# A minibinder for a response regulator receiver domain

How does a small protein hold on to a surface where oily side chains lie among charged ones? Covering the oily groups keeps them from water, but any charge covered along with them needs a new partner. This site, on a response regulator receiver domain from Gulbenkiania, poses that problem with helices bearing leucine, valine and methionine near acidic and basic residues.

The target sequence is: MSGWSGDGNTGMREEHTLRGASILVVDDDLDILELHKSVLEMEGYAVHTAASGSRALQVLDDIETPDLILLDFRMYDMTGVDFLARLEAEHPQLLDQTPVVFLTGMDSVPPSRAAGFIRKLTDLDRFIELVHEYASRRH

The 88-residue starting binder is: MEVKIKMKKKYTNKKLKGEDNPKLIYELEVIITDGENEYQVFLGIFNDGKIVMSTDIEDEEDLEFVKKVVEENKDEAYKVIEEYEEEQ

The predicted pose of the binder on its target:
């Protein structure tokens, strides 16, 4: 059991699994969608977007399960909590596999099955770091 | 009212060539002081000239005010970028 560390190059094989990971970004502000899509695509993610909670649920019917869902907490048509309830009803196993992370201007969010939240006033480098951390937690 | 704008970061995207999609190039920080109120926002500047405002402001009246102030100060934002590039 001991003694294997001679190679030490765990990054040499296809350990770059985060490249090509997919993210669904949901926000009713189209400019924010474009901003987040741009930065996440620069990091190598495949990005799907939806401009409402209802549209996001339709998109989830049409794509392979994403590795992460970034969800504006307060949207025109529903809140993030409403979205999670709809998601659990319509895609009952998805929350077991895919972290959902809220984007919010508040210091906290109500308790839920979401994996966490990111403050909207987060510089883009920190935003990218947090997204990477959540995307790496997929199950 | 006082508006301070500064360069926060320039992004280098190795795959800008041959791509039609807008790409983020600069991030600026804007601090707006209006009497007792202070607002902080970030501006994303894309290679096609689009400007996107990112903020945690949730009050709709404050958001409308800040959006108007940012729009009125776009020339200063471009001036900040030009000064940054001249120093490179």
């Amino acid at each position: 059991m001991s003694g294997w560390s001679g190679d030490g190059n765990t990054g040499m094989r296809e350990e770059h699994t985060l490249r090509g990971a997919s993210i669904l970004v949901v926000d009713d502000d189209l400019d924010i969608l474009e901003l987040h899509k741009s930065v996440l695509e620069m990091e190598g993610y495949a990005v799907h977007t939806a401009a409402s909670g209802s549209r996001a649920l339709q998109v989830l019917d049409d794509i392979e399960t994403p590795d992460l869902i970034l969800l504006d907490f307060r949207m025109y048509d529903m809140t993030g909590v409403d979205f999670l309830a709809r998601l659990e009803a319509e895609h009952p196993q998805l929350l077991d596999q895919t972290p959902v992370v809220f984007l919010t201007g508040m210091d906290s969010v109500p308790p839920s099955r979401a994996a966490g939240f990111i403050r909207k006033l987060t510089d883009l480098d920190r935003f990218i770091e947090l997204v990477h951390e959540y995307a790496s937690r997929r199950h | 009212m006082e508006v301070k704008i500064k360069m926060k970061k320039k992004y280098t995207n190795k795959k800008l060539k041959g791509e039609d999609n807008p790409k983020l190039i600069y991030e600026l920080e804007v601090i707006i002081t209006d009497g007792e109120n202070e607002y902080q926002v970030f501006l994303g500047i894309f290679n096609d000239g689009k400007i996107v405002m990112s903020t945690d402001i949730e009050d709709e009246e404050d958001l409308e005010f800040v959006k108007k102030v940012v729009e009125e100060n776009k020339d200063e934002a471009y001036k900040v970028i030009e000064e940054y590039e001249e120093e490179q």

All structures and outcomes here come from computation, so they are plausible predictions that no measurement has checked. Each round makes substitutions in the incumbent, the best binder so far, and is judged against it.

## Strand 4 and the loop beyond it

Binder V52, on strand 4, rests against target D31 and L35. What does V52K do so near an acid? It is expected to make little difference, and the valine stays. The lysine forms salt bridges with target D31 and E34, but the pose shifts and binder K50 loses its bridges to the same pair. One lysine seems simply to take over from another.

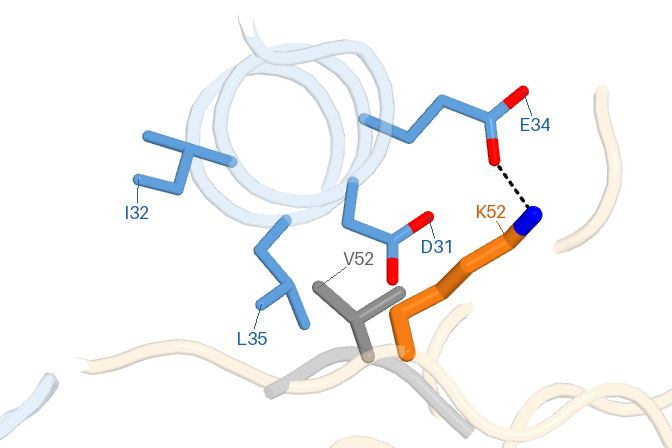
V52K is shown with target D31, I32, E34 and L35, with the old side chain gray, the new one orange and target residues blue. Each close-up shows one of several predicted models, with close polar atoms joined by dashes; only those that persist from model to model count as bonds in the text.

Binder D56, in the following loop, touches target G105 and L121 and forms a salt bridge with target R119. How does D56Y fare? The expected effect is about neutral, so D56 remains. Tyrosine keeps the contacts with G105 and L121 without the bridge, suggesting that this charge pair is dispensable when a large ring takes its place.

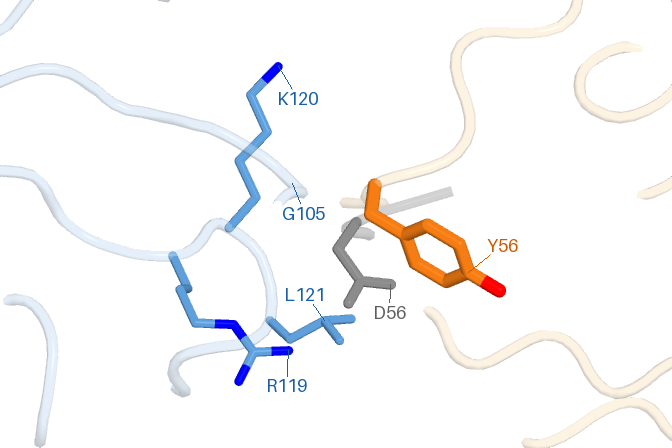
D56Y is shown with target G105, R119, K120 and L121.

Binder Y11 touches target L124, binder Q40 touches target L121, and binder E58 pairs with target R74. What happens with Y11N, Q40W and E58L together? They are expected to hurt and are dropped. The model cannot place this variant reliably. Losing a ring, adding bulk or removing a charge could each be responsible.

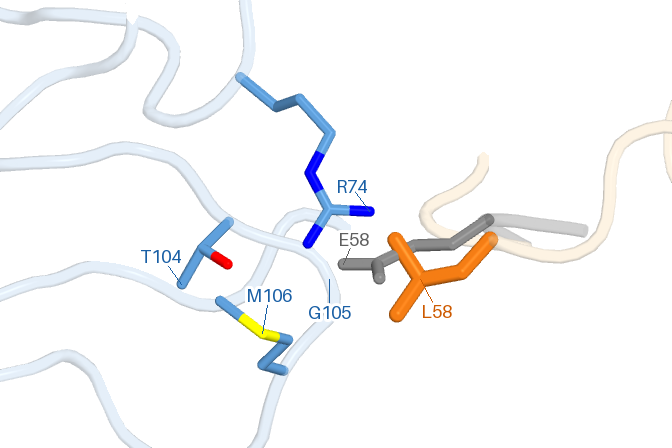
E58L, with the variant laid onto the earlier design's pose, is shown with target R74, T104, G105 and M106.

## Facing target S38 and M42

The binder's loop residue K23 just grazes target S38, while its F46, on strand 3, lies against target E34, L35 and S38. What comes of K23R with F46Y? The pair is expected to hurt, and the incumbent stands. No dependable binding arrangement emerges. The added hydroxyl may be awkward against the helix, though the arginine cannot be ruled out.

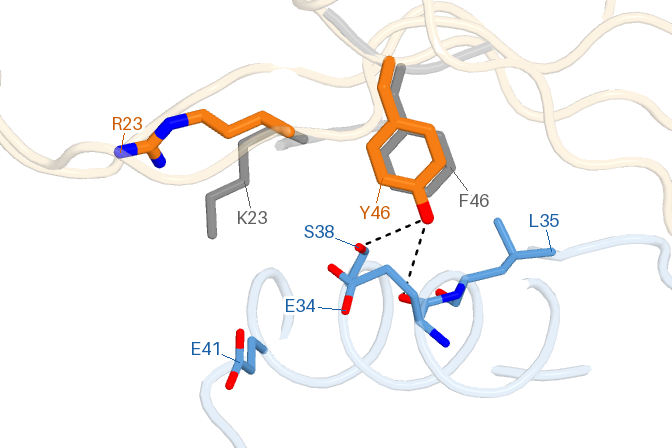
F46Y and K23R are shown with target E34, L35, S38 and E41.

Binder N13, also in a loop, has no lasting contact with the target, and K23 has only that light one. What if both become acids, through N13E and K23D? This too is expected to hurt and is set aside. With the pose uncertain, contacts offer no explanation, although extra negative charge may suit this acid-rich target poorly.

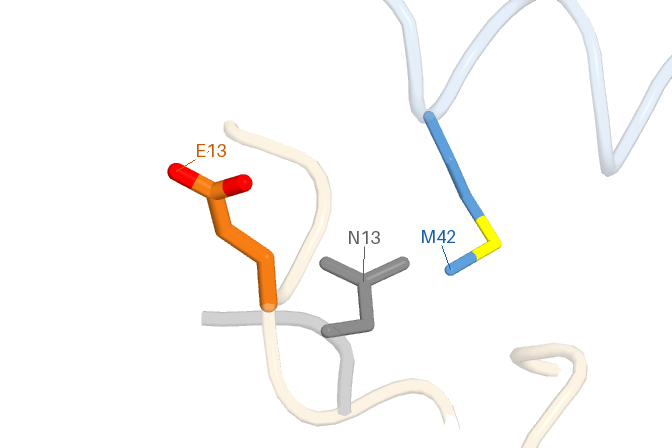
N13E is shown with target M42.

Neither binder T12, on strand 1, nor binder K15, in the next loop, touches the target consistently. Do T12V and K15V matter? They are expected to help, and both enter the incumbent. Neither valine makes a steady contact, so the interface does not explain the gain. An effect on the binder's own shape is one possibility.

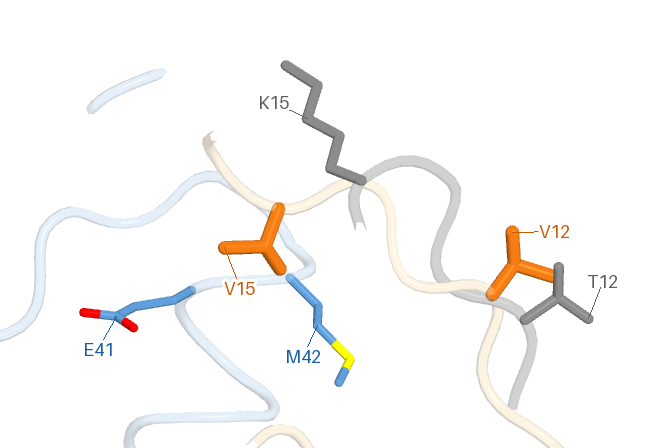
K15V and T12V are shown with target E41 and M42.

Binder Y11, on strand 1, now lies against target M42 and L124. What does Y11F, which removes only a hydroxyl, do here? It is expected to help greatly and is carried forward. Phenylalanine keeps both contacts and adds target V39. In this pose the ring sits among nonpolar side chains, where a hydroxyl would probably give up water with little in return.

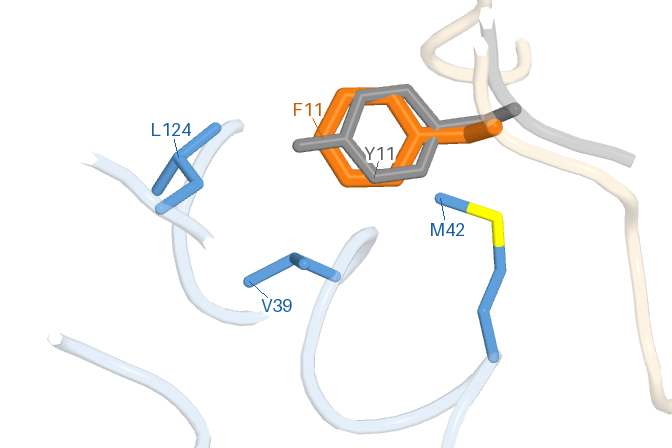
Y11F is shown with target V39, M42 and L124.

## Around target L35 and L124

Binder N13 now touches target M42, binder K17 has no stable contact, and binder S54, on strand 4, only brushes target I32, K120 and L121. How do N13S, K17L and S54M fare? Together they are expected to help, and all are kept. S13 and L17 both meet target M42, while M54 reaches target L35 and L124.

Binder K14 also gains a backbone hydrogen bond with target M42, and binder L24 loses its contacts with target L35 and M42. Methionine plausibly fills nonpolar space that serine cannot reach, but the credit belongs to the group.

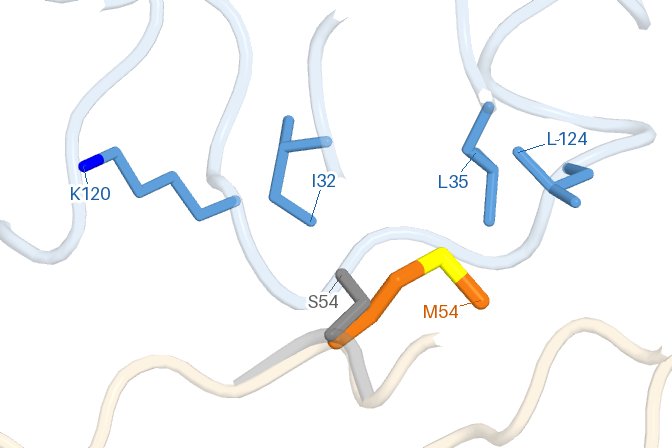
S54M is shown with target I32, L35, K120 and L124.

Binder T55, just past strand 4, skims target K120 and L121. Does T55S change anything? No real difference is expected, and the threonine stays. Serine skims the same residues, while binder L24 loses contact with target V39. The threonine's methyl group apparently contributes little.

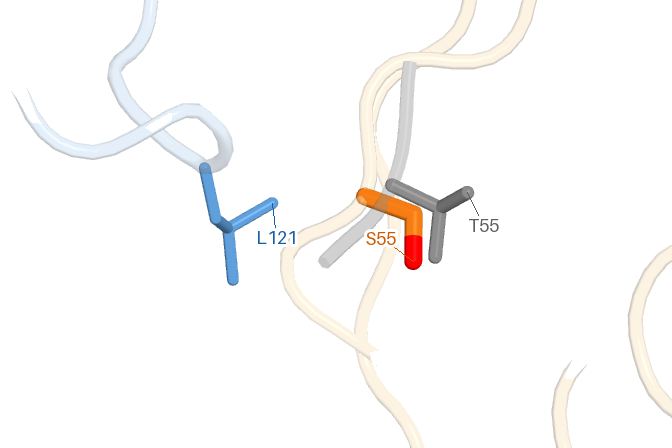
T55S is shown with target L121.

Binder F11 contacts target V39 and L124, binder V52 contacts target D31, I32 and L35, and binder E58 now only grazes target M106. What follows from F11N, V52N and E58K? The set is expected to hurt badly and is discarded. The model finds no convincing pose. Short amides are probably poor covers for nonpolar surface, and the charge reversal may add to the cost.

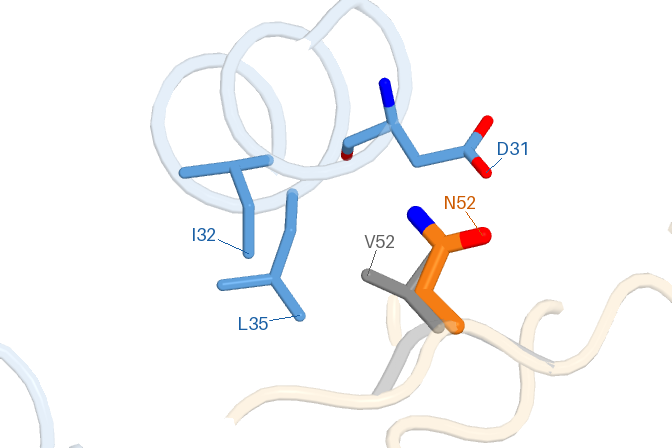
V52N, with the variant laid onto the earlier design's pose, is shown with target D31, I32 and L35.

Binder F11 still rests on target V39 and L124, binder N21 has no steady partner, and binder T55 lightly touches target K120 and L121. What about F11Y, N21K and T55S? This combination is expected to help and becomes the incumbent. Y11 keeps L124, leaves V39, and hydrogen bonds to both the side chain and backbone of target D125. K21 finds no regular partner, and S55 remains peripheral.

Elsewhere, binder I25 gains target L35 and M42, while binder K14 loses its links to target M42 and E43. The hydroxyl now has partners it lacked earlier, which may reconcile the two results at position 11. However, the tyrosine is not tested alone here.

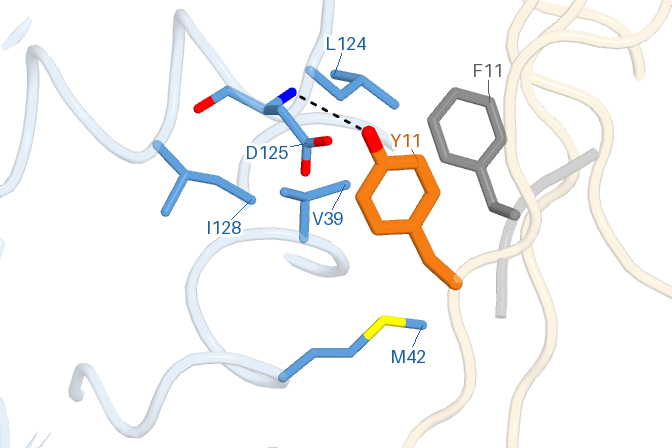
F11Y is shown with target V39, M42, L124, D125 and I128.

## Strand 2 and the polar rim

Binder E27, on strand 2, hydrogen bonds to the backbone of target L124 but sits near the like charge of target D123. Binder E58 now pairs with target R74, bonds to the backbone of target G105 and touches target M106. What do E27R and E58Y bring? They are expected to hurt severely, so both glutamates stay.

R27 keeps only a contact with L124, Y58 loses steady contact, and binder Y11 lets go of target D125. Any relief from charge repulsion seems outweighed by the lost polar bonds.

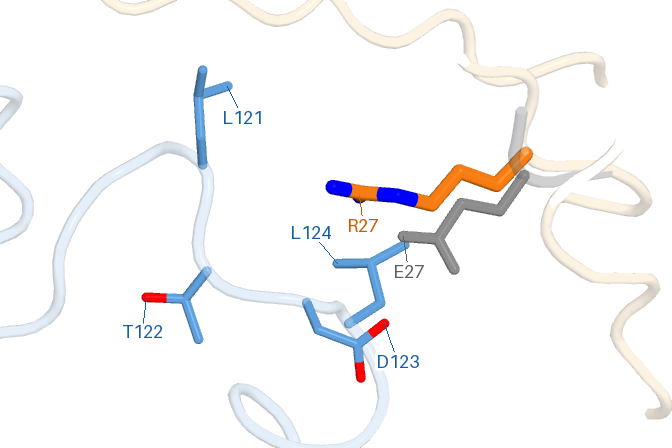
E27R is shown with target L121, T122, D123 and L124.

Binder K14 and the helix residue Y84 have no persistent target contacts, whereas E58 holds target R74, G105 and M106. How does the binder take K14V, E58H and Y84F? The trio is expected to hurt a great deal and is not kept. No trustworthy pose results. Losing the acid beside R74 is a reasonable suspect, but the other substitutions could disturb the binder itself.

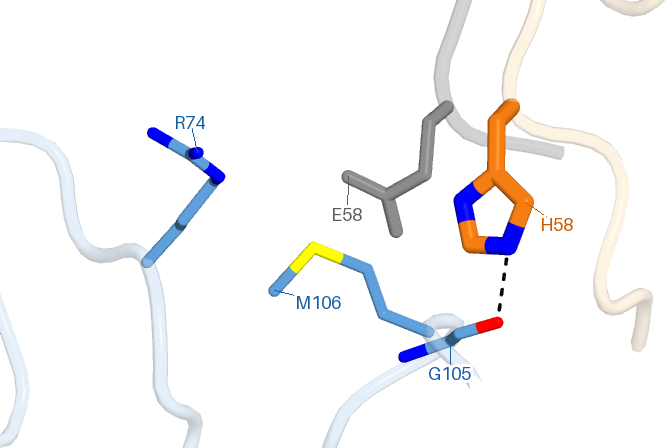
E58H is shown with target R74, G105 and M106.

Binder K23 now hydrogen bonds to target S38 and touches target M42. Binder E27 bonds to the backbone of target L124, and binder M54 contacts target L35 and L124. What is the effect of K23P, E27D and M54E? They are expected to hurt substantially, leaving the incumbent in place.

Proline loses the S38 bond and scarcely reaches M42, while D27 keeps the backbone bond. E54 retains L35 and bonds to target H36 but loses L124. Placing a charge by these leucines is probably costly, and proline may also distort its loop.

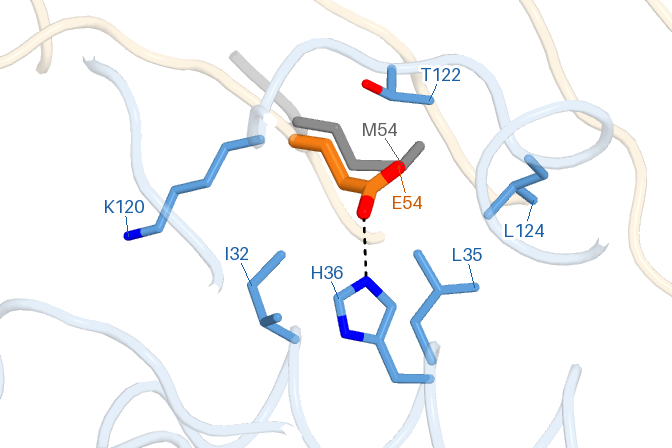
M54E is shown with target I32, L35, H36, K120, T122 and L124.

Binder P22 lacks a steady contact, and binder F46 covers target E34, L35 and S38. Binder D56 pairs with target R119 and now bonds to the backbone of target K120 and L121. Where do P22D, F46K and D56S lead? They are expected to hurt heavily and are left out.

D22 gains a hydrogen bond to S38, but K46 loses L35 and hardly meets the helix. S56 gives up the salt bridge and backbone bonds. Since D56Y was tolerated earlier, the missing bridge alone is an unconvincing explanation, and the lost ring at position 46 may matter too.

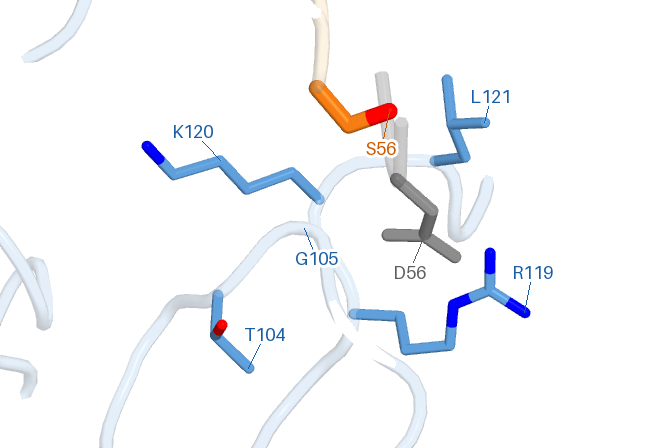
D56S is shown with target T104, G105, R119, K120 and L121.

Binder I25, on strand 2, touches target L35 and M42, while binder E85, in the helix, has no steady contact. What do I25F and E85D do? The pair is expected to hurt, so neither is adopted. F25 contacts target L35, V39 and L124 but loses M42, and D85 still has no partner. The ring may crowd the patch, though the contacts do not settle the cause.

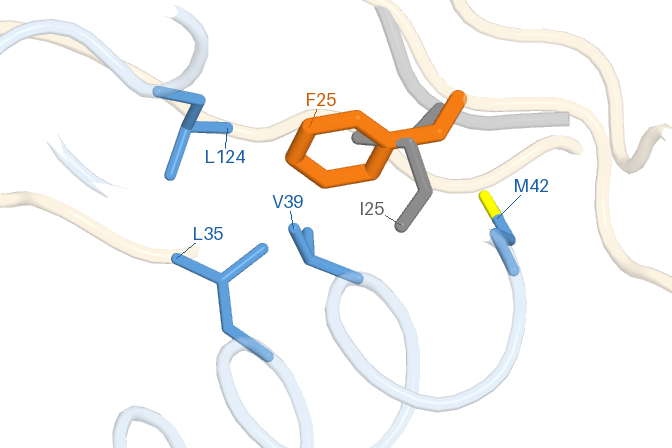
I25F, with the old binder laid onto the new pose, is shown with target L35, V39, M42 and L124.

## The whole interface

The best design carries T12V, N13S, K15V, K17L, N21K, S54M and T55S, with position 11 back at tyrosine. It is predicted to be far better than the start, and its interface is modelled with confidence.

Its sequence is: MEVKIKMKKKYVSKVLLGEDKPKLIYELEVIITDGENEYQVFLGIFNDGKIVMMSDIEDEEDLEFVKKVVEENKDEAYKVIEEYEEEQ

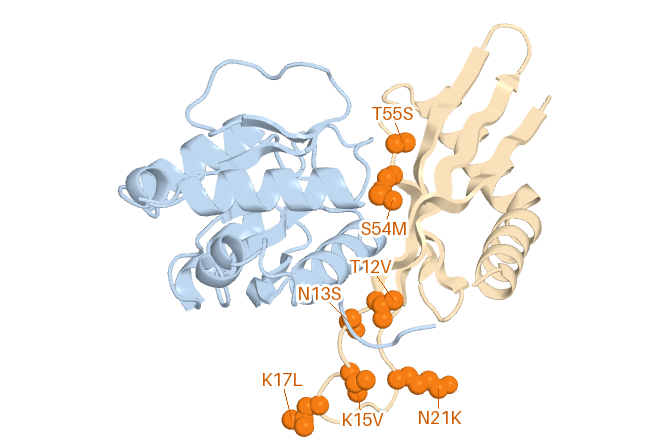
The final complex is shown with the target pale blue, the binder pale orange and side chains that differ from the start as orange spheres.

The predictions favor nonpolar cover for target L35, M42 and L124, supplied by binder I25, F46, V52 and M54, with binder F42 against target L121. They favor an aromatic ring at binder position 11: phenylalanine where the surroundings are oily, or tyrosine where its hydroxyl can reach target D125.

Around this center, the favored design matches charges. Binder K50 meets target D31 and E34, binder K9 meets target D125, and binder D56 and E58 meet target R119 and R74, although position 56 also tolerated tyrosine. Binder E27 bonds to the target backbone at L124, and binder K23 to target S38.

The predictions disfavor asparagine at binder positions 11 and 52, charges at 46 and 54, a bulky ring at 25, and replacing K23, E27 or E58. These warnings all come from combined substitutions, so they are less certain for any single position.